# Fitting a nanobody to a tail terminator

How does a binder cover a surface where oily and charged side chains lie side by side? This site on the tail terminator protein, made of β-strands and nearby loops, poses that problem. Nonpolar groups gain from being shielded from water, while buried charges need partners to replace it.

Target sequence: MARPRLELQKILKDIVPNVYFQPPNNLQMAYPCIIYARDNMDVSYADNGPYRHAIRYEVTVIDQNPDSALVDQVALLPLASHNRFFTADNLNHDVFTLYF

Starting nanobody (VHH): QVQLVESGGGSVQAGGSLRLSCAASGSISSIYIVGWFRQAPGKEREGVAALIIRFLIAYYADSVKGRFTVSLDNAKNTVYLQMNSLKPEDTALYYCAADLRGQRSSSSLSGLAYWGQGTQVTVSA

Predicted starting complex, target first:
Amino acid sequence: MARPRLELQKILKDIVPNVYFQPPNNLQMAYPCIIYARDNMDVSYADNGPYRHAIRYEVTVIDQNPDSALVDQVALLPLASHNRFFTADNLNHDVFTLYF
Amino acid sequence: QVQLVESGGGSVQAGGSLRLSCAASGSISSIYIVGWFRQAPGKEREGVAALIIRFLIAYYADSVKGRFTVSLDNAKNTVYLQMNSLKPEDTALYYCAADLRGQRSSSSLSGLAYWGQGTQVTVSA
Repeated sequence: MARPRLELQKILKDIVPNVYFQPPNNLQMAYPCIIYARDNMDVSYADNGPYRHAIRYEVTVIDQNPDSALVDQVALLPLASHNRFFTADNLNHDVFTLYF
Repeated sequence: QVQLVESGGGSVQAGGSLRLSCAASGSISSIYIVGWFRQAPGKEREGVAALIIRFLIAYYADSVKGRFTVSLDNAKNTVYLQMNSLKPEDTALYYCAADLRGQRSSSSLSGLAYWGQGTQVTVSA
């Protein structure tokens, strides 16, 4: 029922070349990038829409450009919702929840 | 709902070290980010460090880079702030704060939803 992760990887790589799935903590990342992970948290039904037998991912766009077009492209993905924005270390972070 | 409790504050001489702990109630896996903040008397609260829990990505204020290190002990649901080469200007009340995963938030780390009570760090010359 859930779509393959490697299909999501390809979709994200169409947005930006640097895409990291659950990167290890010592990886030197290149920017701009998208990082993402499976969100295996137990989420109450009140916090979710109807079950769709989809996997929930946490997807973060990290870009030095404050007007990053990557954020808009991720926001347009089906079942994506923007959670937060913040800056740290001269990098802009936009965090999304995405069901795939 | 999460409760945060800081510990490990105290008095040290300049050049010394302290390790602060931020213990979280419940599972650390529900937390998106932990931030460390400090407030000296008569000054505004400032961000010191932050740790994105899932990826262990750490950020530091310029004033503490190279001296402070954040880390996670997942088994203890605890985030640490290791403070080395302490200076008198590091004297402050130190707070940890957190947001949960999946929450919508403002554009500022200073607007984190859950805050601890603080632990005092005093560095003498």

Residues are numbered sequentially along each chain, without an antibody numbering scheme, and CDR1 to CDR3 are the nanobody's binding loops. All structures and binding outcomes here are computed, and none has been measured. Each variant is made from, and compared with, the best design so far.

## 1. L100K

Q: In CDR3, L100 hydrogen-bonds through its backbone to the target's R84. What does L100K do?

A: It is expected to reduce affinity. The variant cannot be placed reliably, so the cause is uncertain, though a positive charge near R84 may be unfavorable.

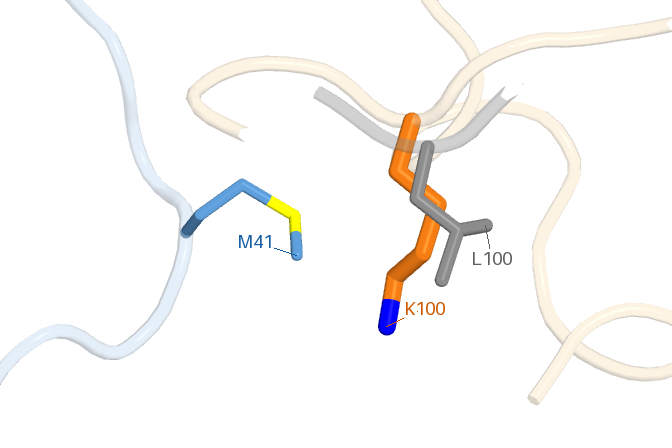
L100K near the target's M41, with the old side chain gray, the new one orange and target residues blue. Dashes in these pictures mark polar contacts in a single prediction; some don't hold up in repeat predictions, and the text doesn't count them.

## 2. I52L

Q: I52, in CDR2, rests against the target's F86. Does its isomer, through I52L, change anything?

A: Predicted affinity stays about the same. Leucine also reaches F86, so either shape seems to serve in this setting. The starting design is kept.

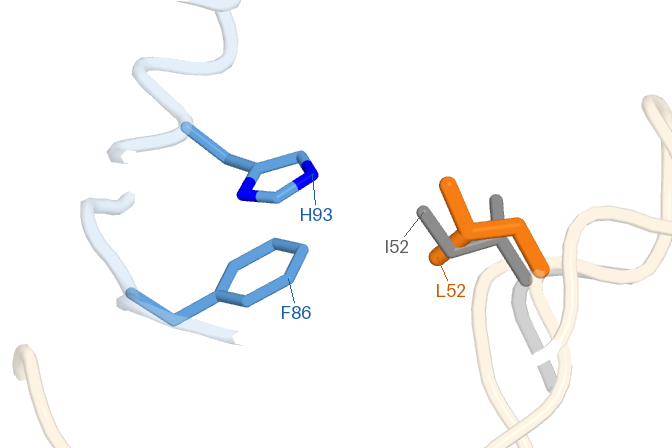
I52L with the target's F86 and H93.

## 3. S30R

Q: S30, in CDR1, has no lasting contact with the target. What comes of the much longer side chain of S30R?

A: Little change in affinity is expected. The arginine reaches the target's M41, but the binder loses three contacts: R54 with D39, S105's hydrogen bond to R84, and S107 with F85. Gain and losses may cancel.

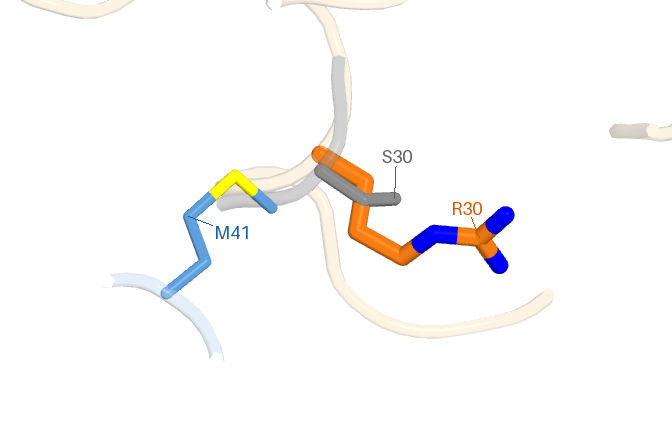
S30R with the target's M41.

## 4. S107A

Q: S107, in CDR3, lies against the target's F85. What happens when S107A removes its hydroxyl?

A: Affinity is expected to hold roughly steady. The variant's position on the target is uncertain, so no structural explanation is available.

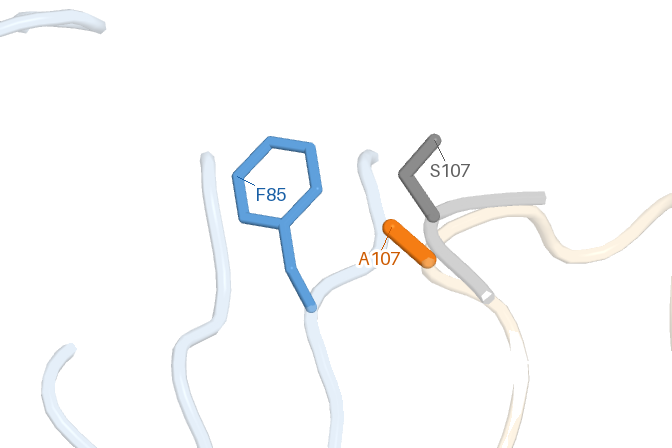
S107A with the target's F85.

## 5. L56G

Q: L56, in CDR2, leans on the target's N25. How does L56G, which deletes the side chain, fare?

A: It leaves predicted affinity much as it was. Glycine only grazes N25, and the binder's S105 loses its hydrogen bond to R84. Leucine probably gains little from this polar neighbor.

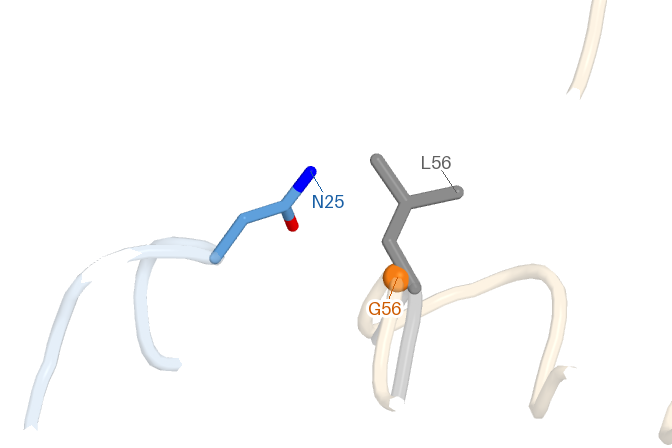
L56G with the target's N25.

## 6. R54M

Q: R54, in CDR2, touches the target's A37, hydrogen-bonds to the backbone of R38, and forms salt bridges with D39 and E58. What follows from the uncharged R54M?

A: No real shift in affinity is expected. Methionine keeps only the A37 contact, while the binder's R101 settles against D39 and loses its bridge to E58. These salt bridges may barely repay the cost of shedding water.

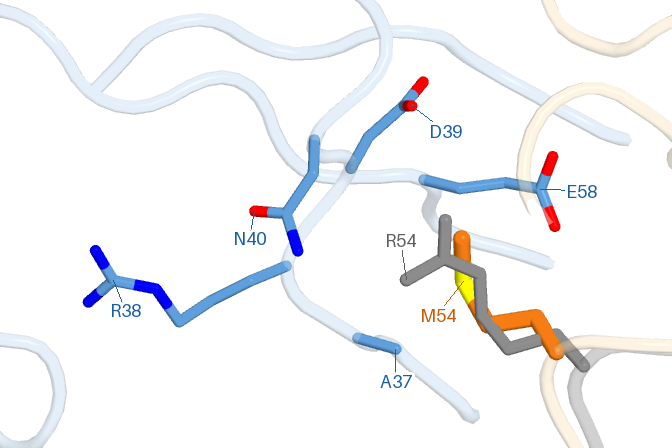
R54M with the target's A37, R38, D39, N40 and E58.

## 7. A50L

Q: A50, in CDR2, makes no consistent target contact. What does the added bulk of A50L bring?

A: It is expected to enhance affinity greatly, and this variant becomes the best design so far. Leucine merely brushes the target's A88, and the binder's Y32 leaves V95, so the contacts do not explain the gain. The larger side chain may support neighboring binder residues.

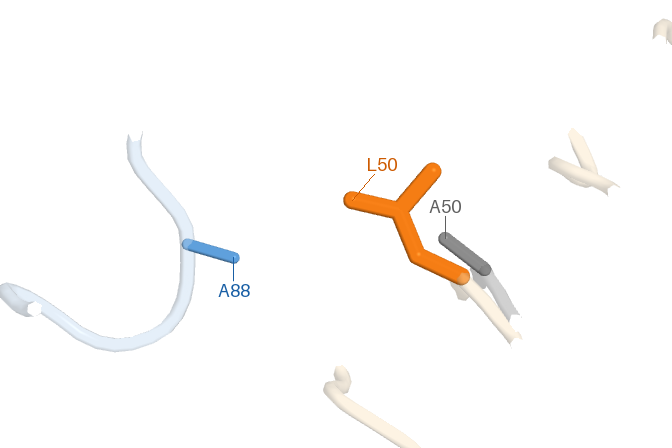
A50L with the target's A88.

## 8. I52L

Q: With L50 in place, I52 still rests on the target's F86. What does I52L do now?

A: This time it is expected to reduce affinity. L52 hardly reaches F86, although the binder's Y32 regains V95 and R101 meets D39. Nearby L50 may leave less room for leucine to adjust, so a replacement's effect can depend on its neighbors.

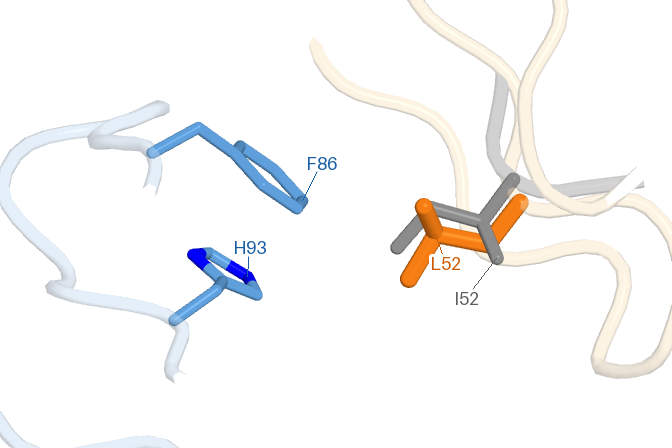
I52L, made alongside L50, with the target's F86 and H93.

## 9. R54S and L109N

Q: R54 engages the target's A37, R38, D39 and E58, while L109, in CDR3, sits on F86. What results from R54S together with L109N?

A: The pair is expected to reduce affinity. S54 hydrogen-bonds to E58, and N109 only skims R84, F86 and T87. The binder's Y32 trades F86 for V95, L50 meets F86, and L100 and S105 each lose a contact with R84. Poorer cover for F86 is a plausible cause, but neither replacement is tested alone.

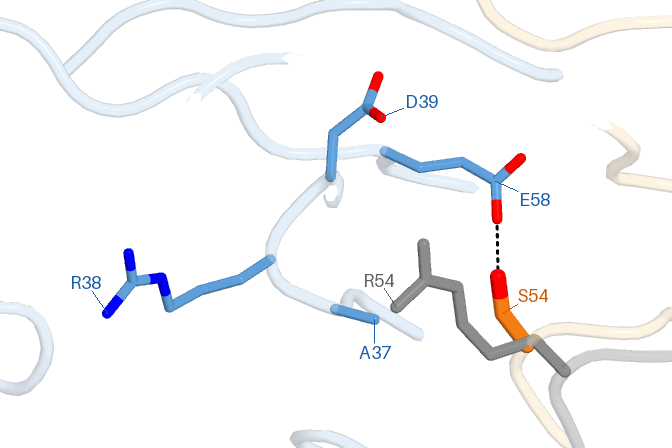
R54S with the target's A37, R38, D39 and E58.

## 10. I52F

Q: I52 meets the ring of the target's F86. How does a second ring, from I52F, suit this spot?

A: It is expected to reduce affinity sharply, and no dependable binding arrangement emerges. Together with the leucine results, this suggests a confined space that is sensitive to shape once L50 is present.

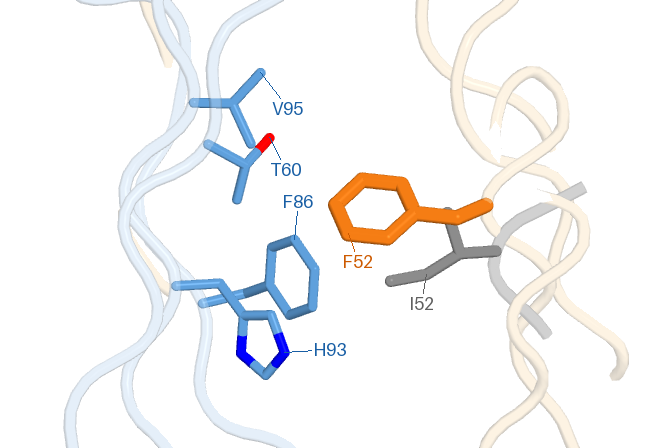
I52F with the target's T60, F86, H93 and V95.

## 11. D99S

Q: D99, in CDR3, lies against the target's R84 and forms a salt bridge with it. What is the effect of D99S?

A: A large reduction in affinity is expected. The model cannot place this variant with confidence, but serine cannot balance R84's charge, which is a likely reason.

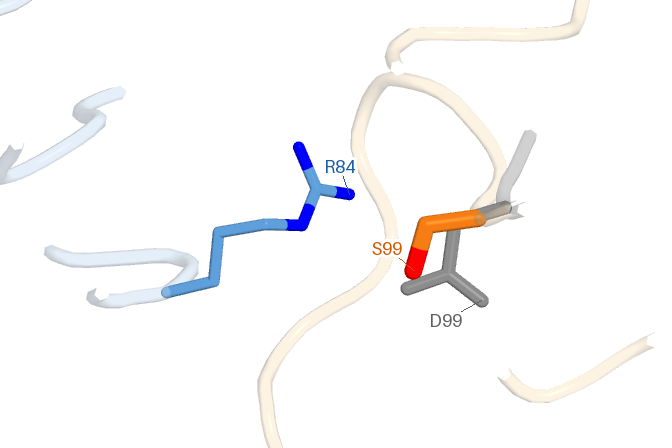
D99S with the target's R84.

## 12. I33M and Y59K

Q: I33, in CDR1, touches the target's F86. Y59, in CDR2, contacts A88, D89 and H93, and hydrogen-bonds to H93. What about I33M with Y59K?

A: Together they are expected to reduce affinity severely. The resulting geometry is unreliable. Both exchange a fairly rigid side chain for a flexible one, and either or both could be responsible.

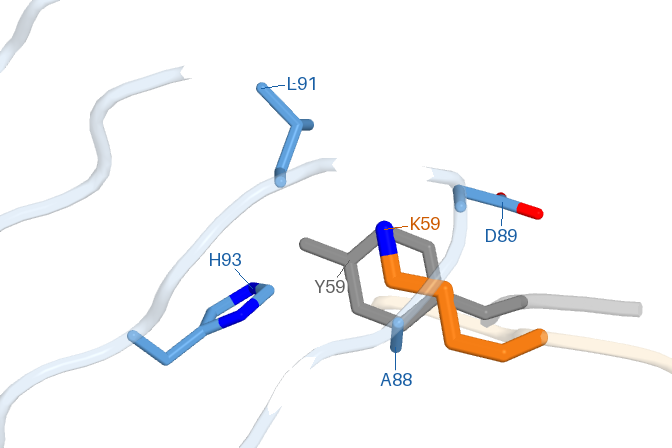
Y59K with the target's A88, D89, L91 and H93.

## 13. F55Y

Q: F55, in CDR2, nestles against the target's Q22, P23, I35 and A37. What does the extra hydroxyl of F55Y do?

A: It is expected to enhance affinity, and Y55 joins L50 in the best design so far. The ring keeps P23, I35 and A37 and exchanges Q22 for Y36. Tyrosine probably suits this spot by preserving nonpolar packing while offering a hydroxyl to nearby polar groups.

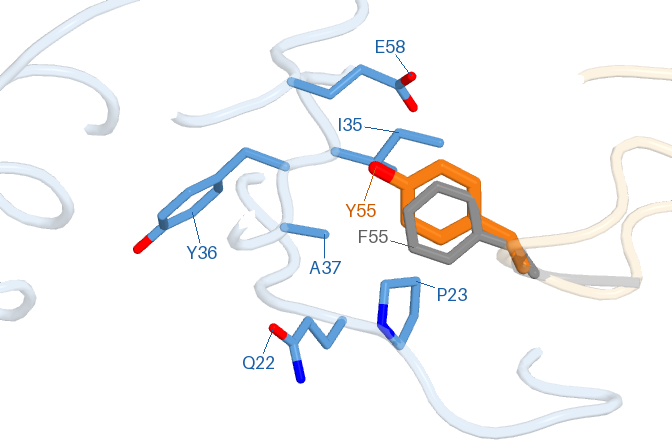
F55Y with the target's Q22, P23, I35, Y36, A37 and E58.

## 14. D99E

Q: D99 pairs with the target's R84. What happens when D99E lengthens it but keeps the charge?

A: Affinity is expected to fall. E99 keeps the bridge and lies against R84, and the binder's R104 gains a hydrogen bond to S81. However, R54 and S105 lose their hydrogen bonds to R38 and R84. Given the serine result, this position seems to need both charge and short reach.

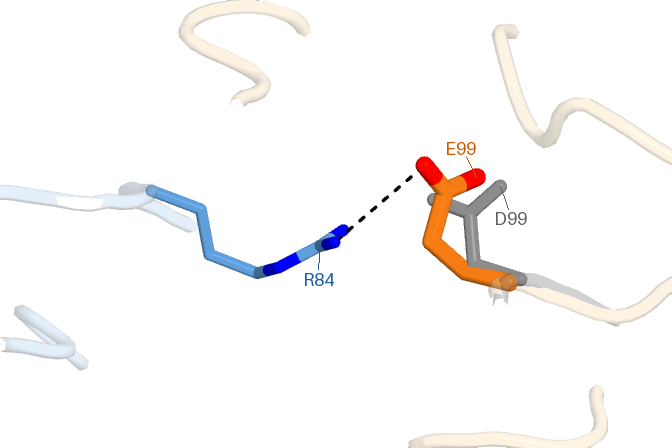
D99E with the target's R84.

## 15. A113D

Q: A113, in CDR3, has no persistent contact with the target. Does the charge of A113D matter?

A: Predicted affinity is essentially unchanged, although the binder's S105 loses its hydrogen bond to R84. The aspartate also stays clear of the target and presumably faces water.

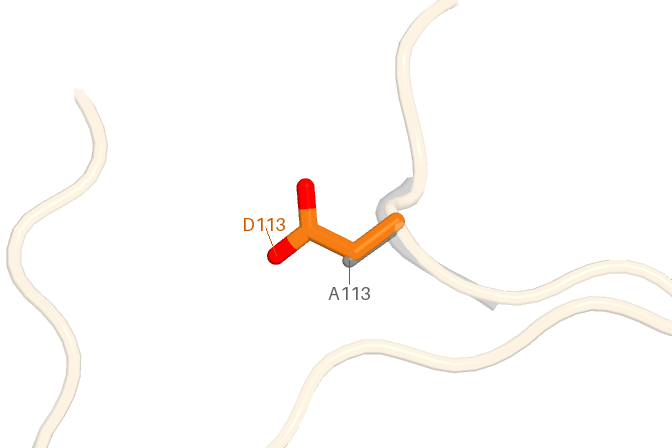
A113D, with no target residue close enough to be drawn.

## 16. L56E and R101Q

Q: L56 touches the target's N25, and R101, in CDR3, forms salt bridges with D39 and E58. What do L56E and R101Q do together?

A: They are expected to enhance affinity, and both are kept. E56 still rests on N25, while Q101 only just reaches E58. Glutamate may suit a polar neighbor, and glutamine may ease repulsion from the binder's R54 and the target's R84. The credit cannot be divided between them.

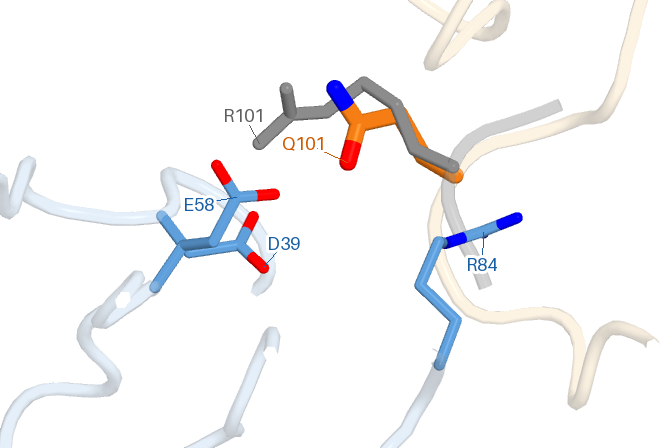
R101Q with the target's D39, E58 and R84.

## What this target wants

The best design overall carries A50L, F55Y, L56E and R101Q. It is expected to enhance affinity greatly over the start, though its modelled interface is only moderately certain.

Final sequence: QVQLVESGGGSVQAGGSLRLSCAASGSISSIYIVGWFRQAPGKEREGVALLIIRYEIAYYADSVKGRFTVSLDNAKNTVYLQMNSLKPEDTALYYCAADLQGQRSSSSLSGLAYWGQGTQVTVSA

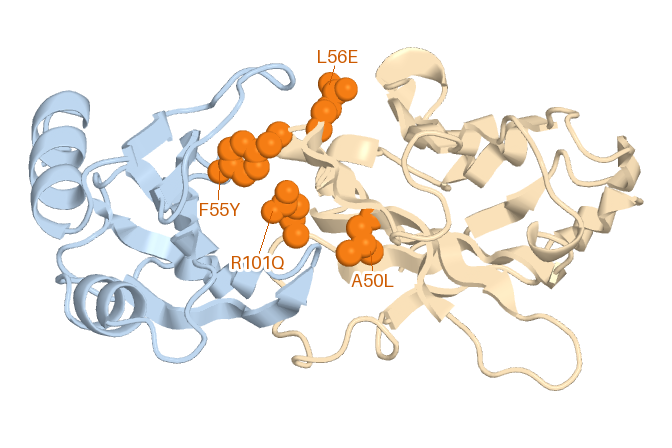
The final complex, with the target pale blue, the binder pale orange and side chains that differ from the start as orange spheres.

The predictions favor nonpolar cover for the target's F86, supplied by the binder's Y32, I33, I52 and L109, with leucine nearby at position 50. They favor a short acid, D99, opposite the target's R84, which also hydrogen-bonds to the binder's L100, Q103 and S105.

Tyrosine is preferred at binder position 55. In the final model it covers the target's P23, I35, Y36 and A37 and hydrogen-bonds to E58 and the backbone of A37. The binder's Y59 and K65 hold the target's H93 and D89, respectively, though neither is tested alone.

Salt bridges to the target's D39 and E58 appear less important, since binder position 54 tolerates methionine and Q101 is favored when paired with E56. The predictions argue against leucine or phenylalanine at 52 alongside L50, a neutral serine or longer acid at 99, and lysine at 100. They also disfavor the pairs R54S with L109N and I33M with Y59K.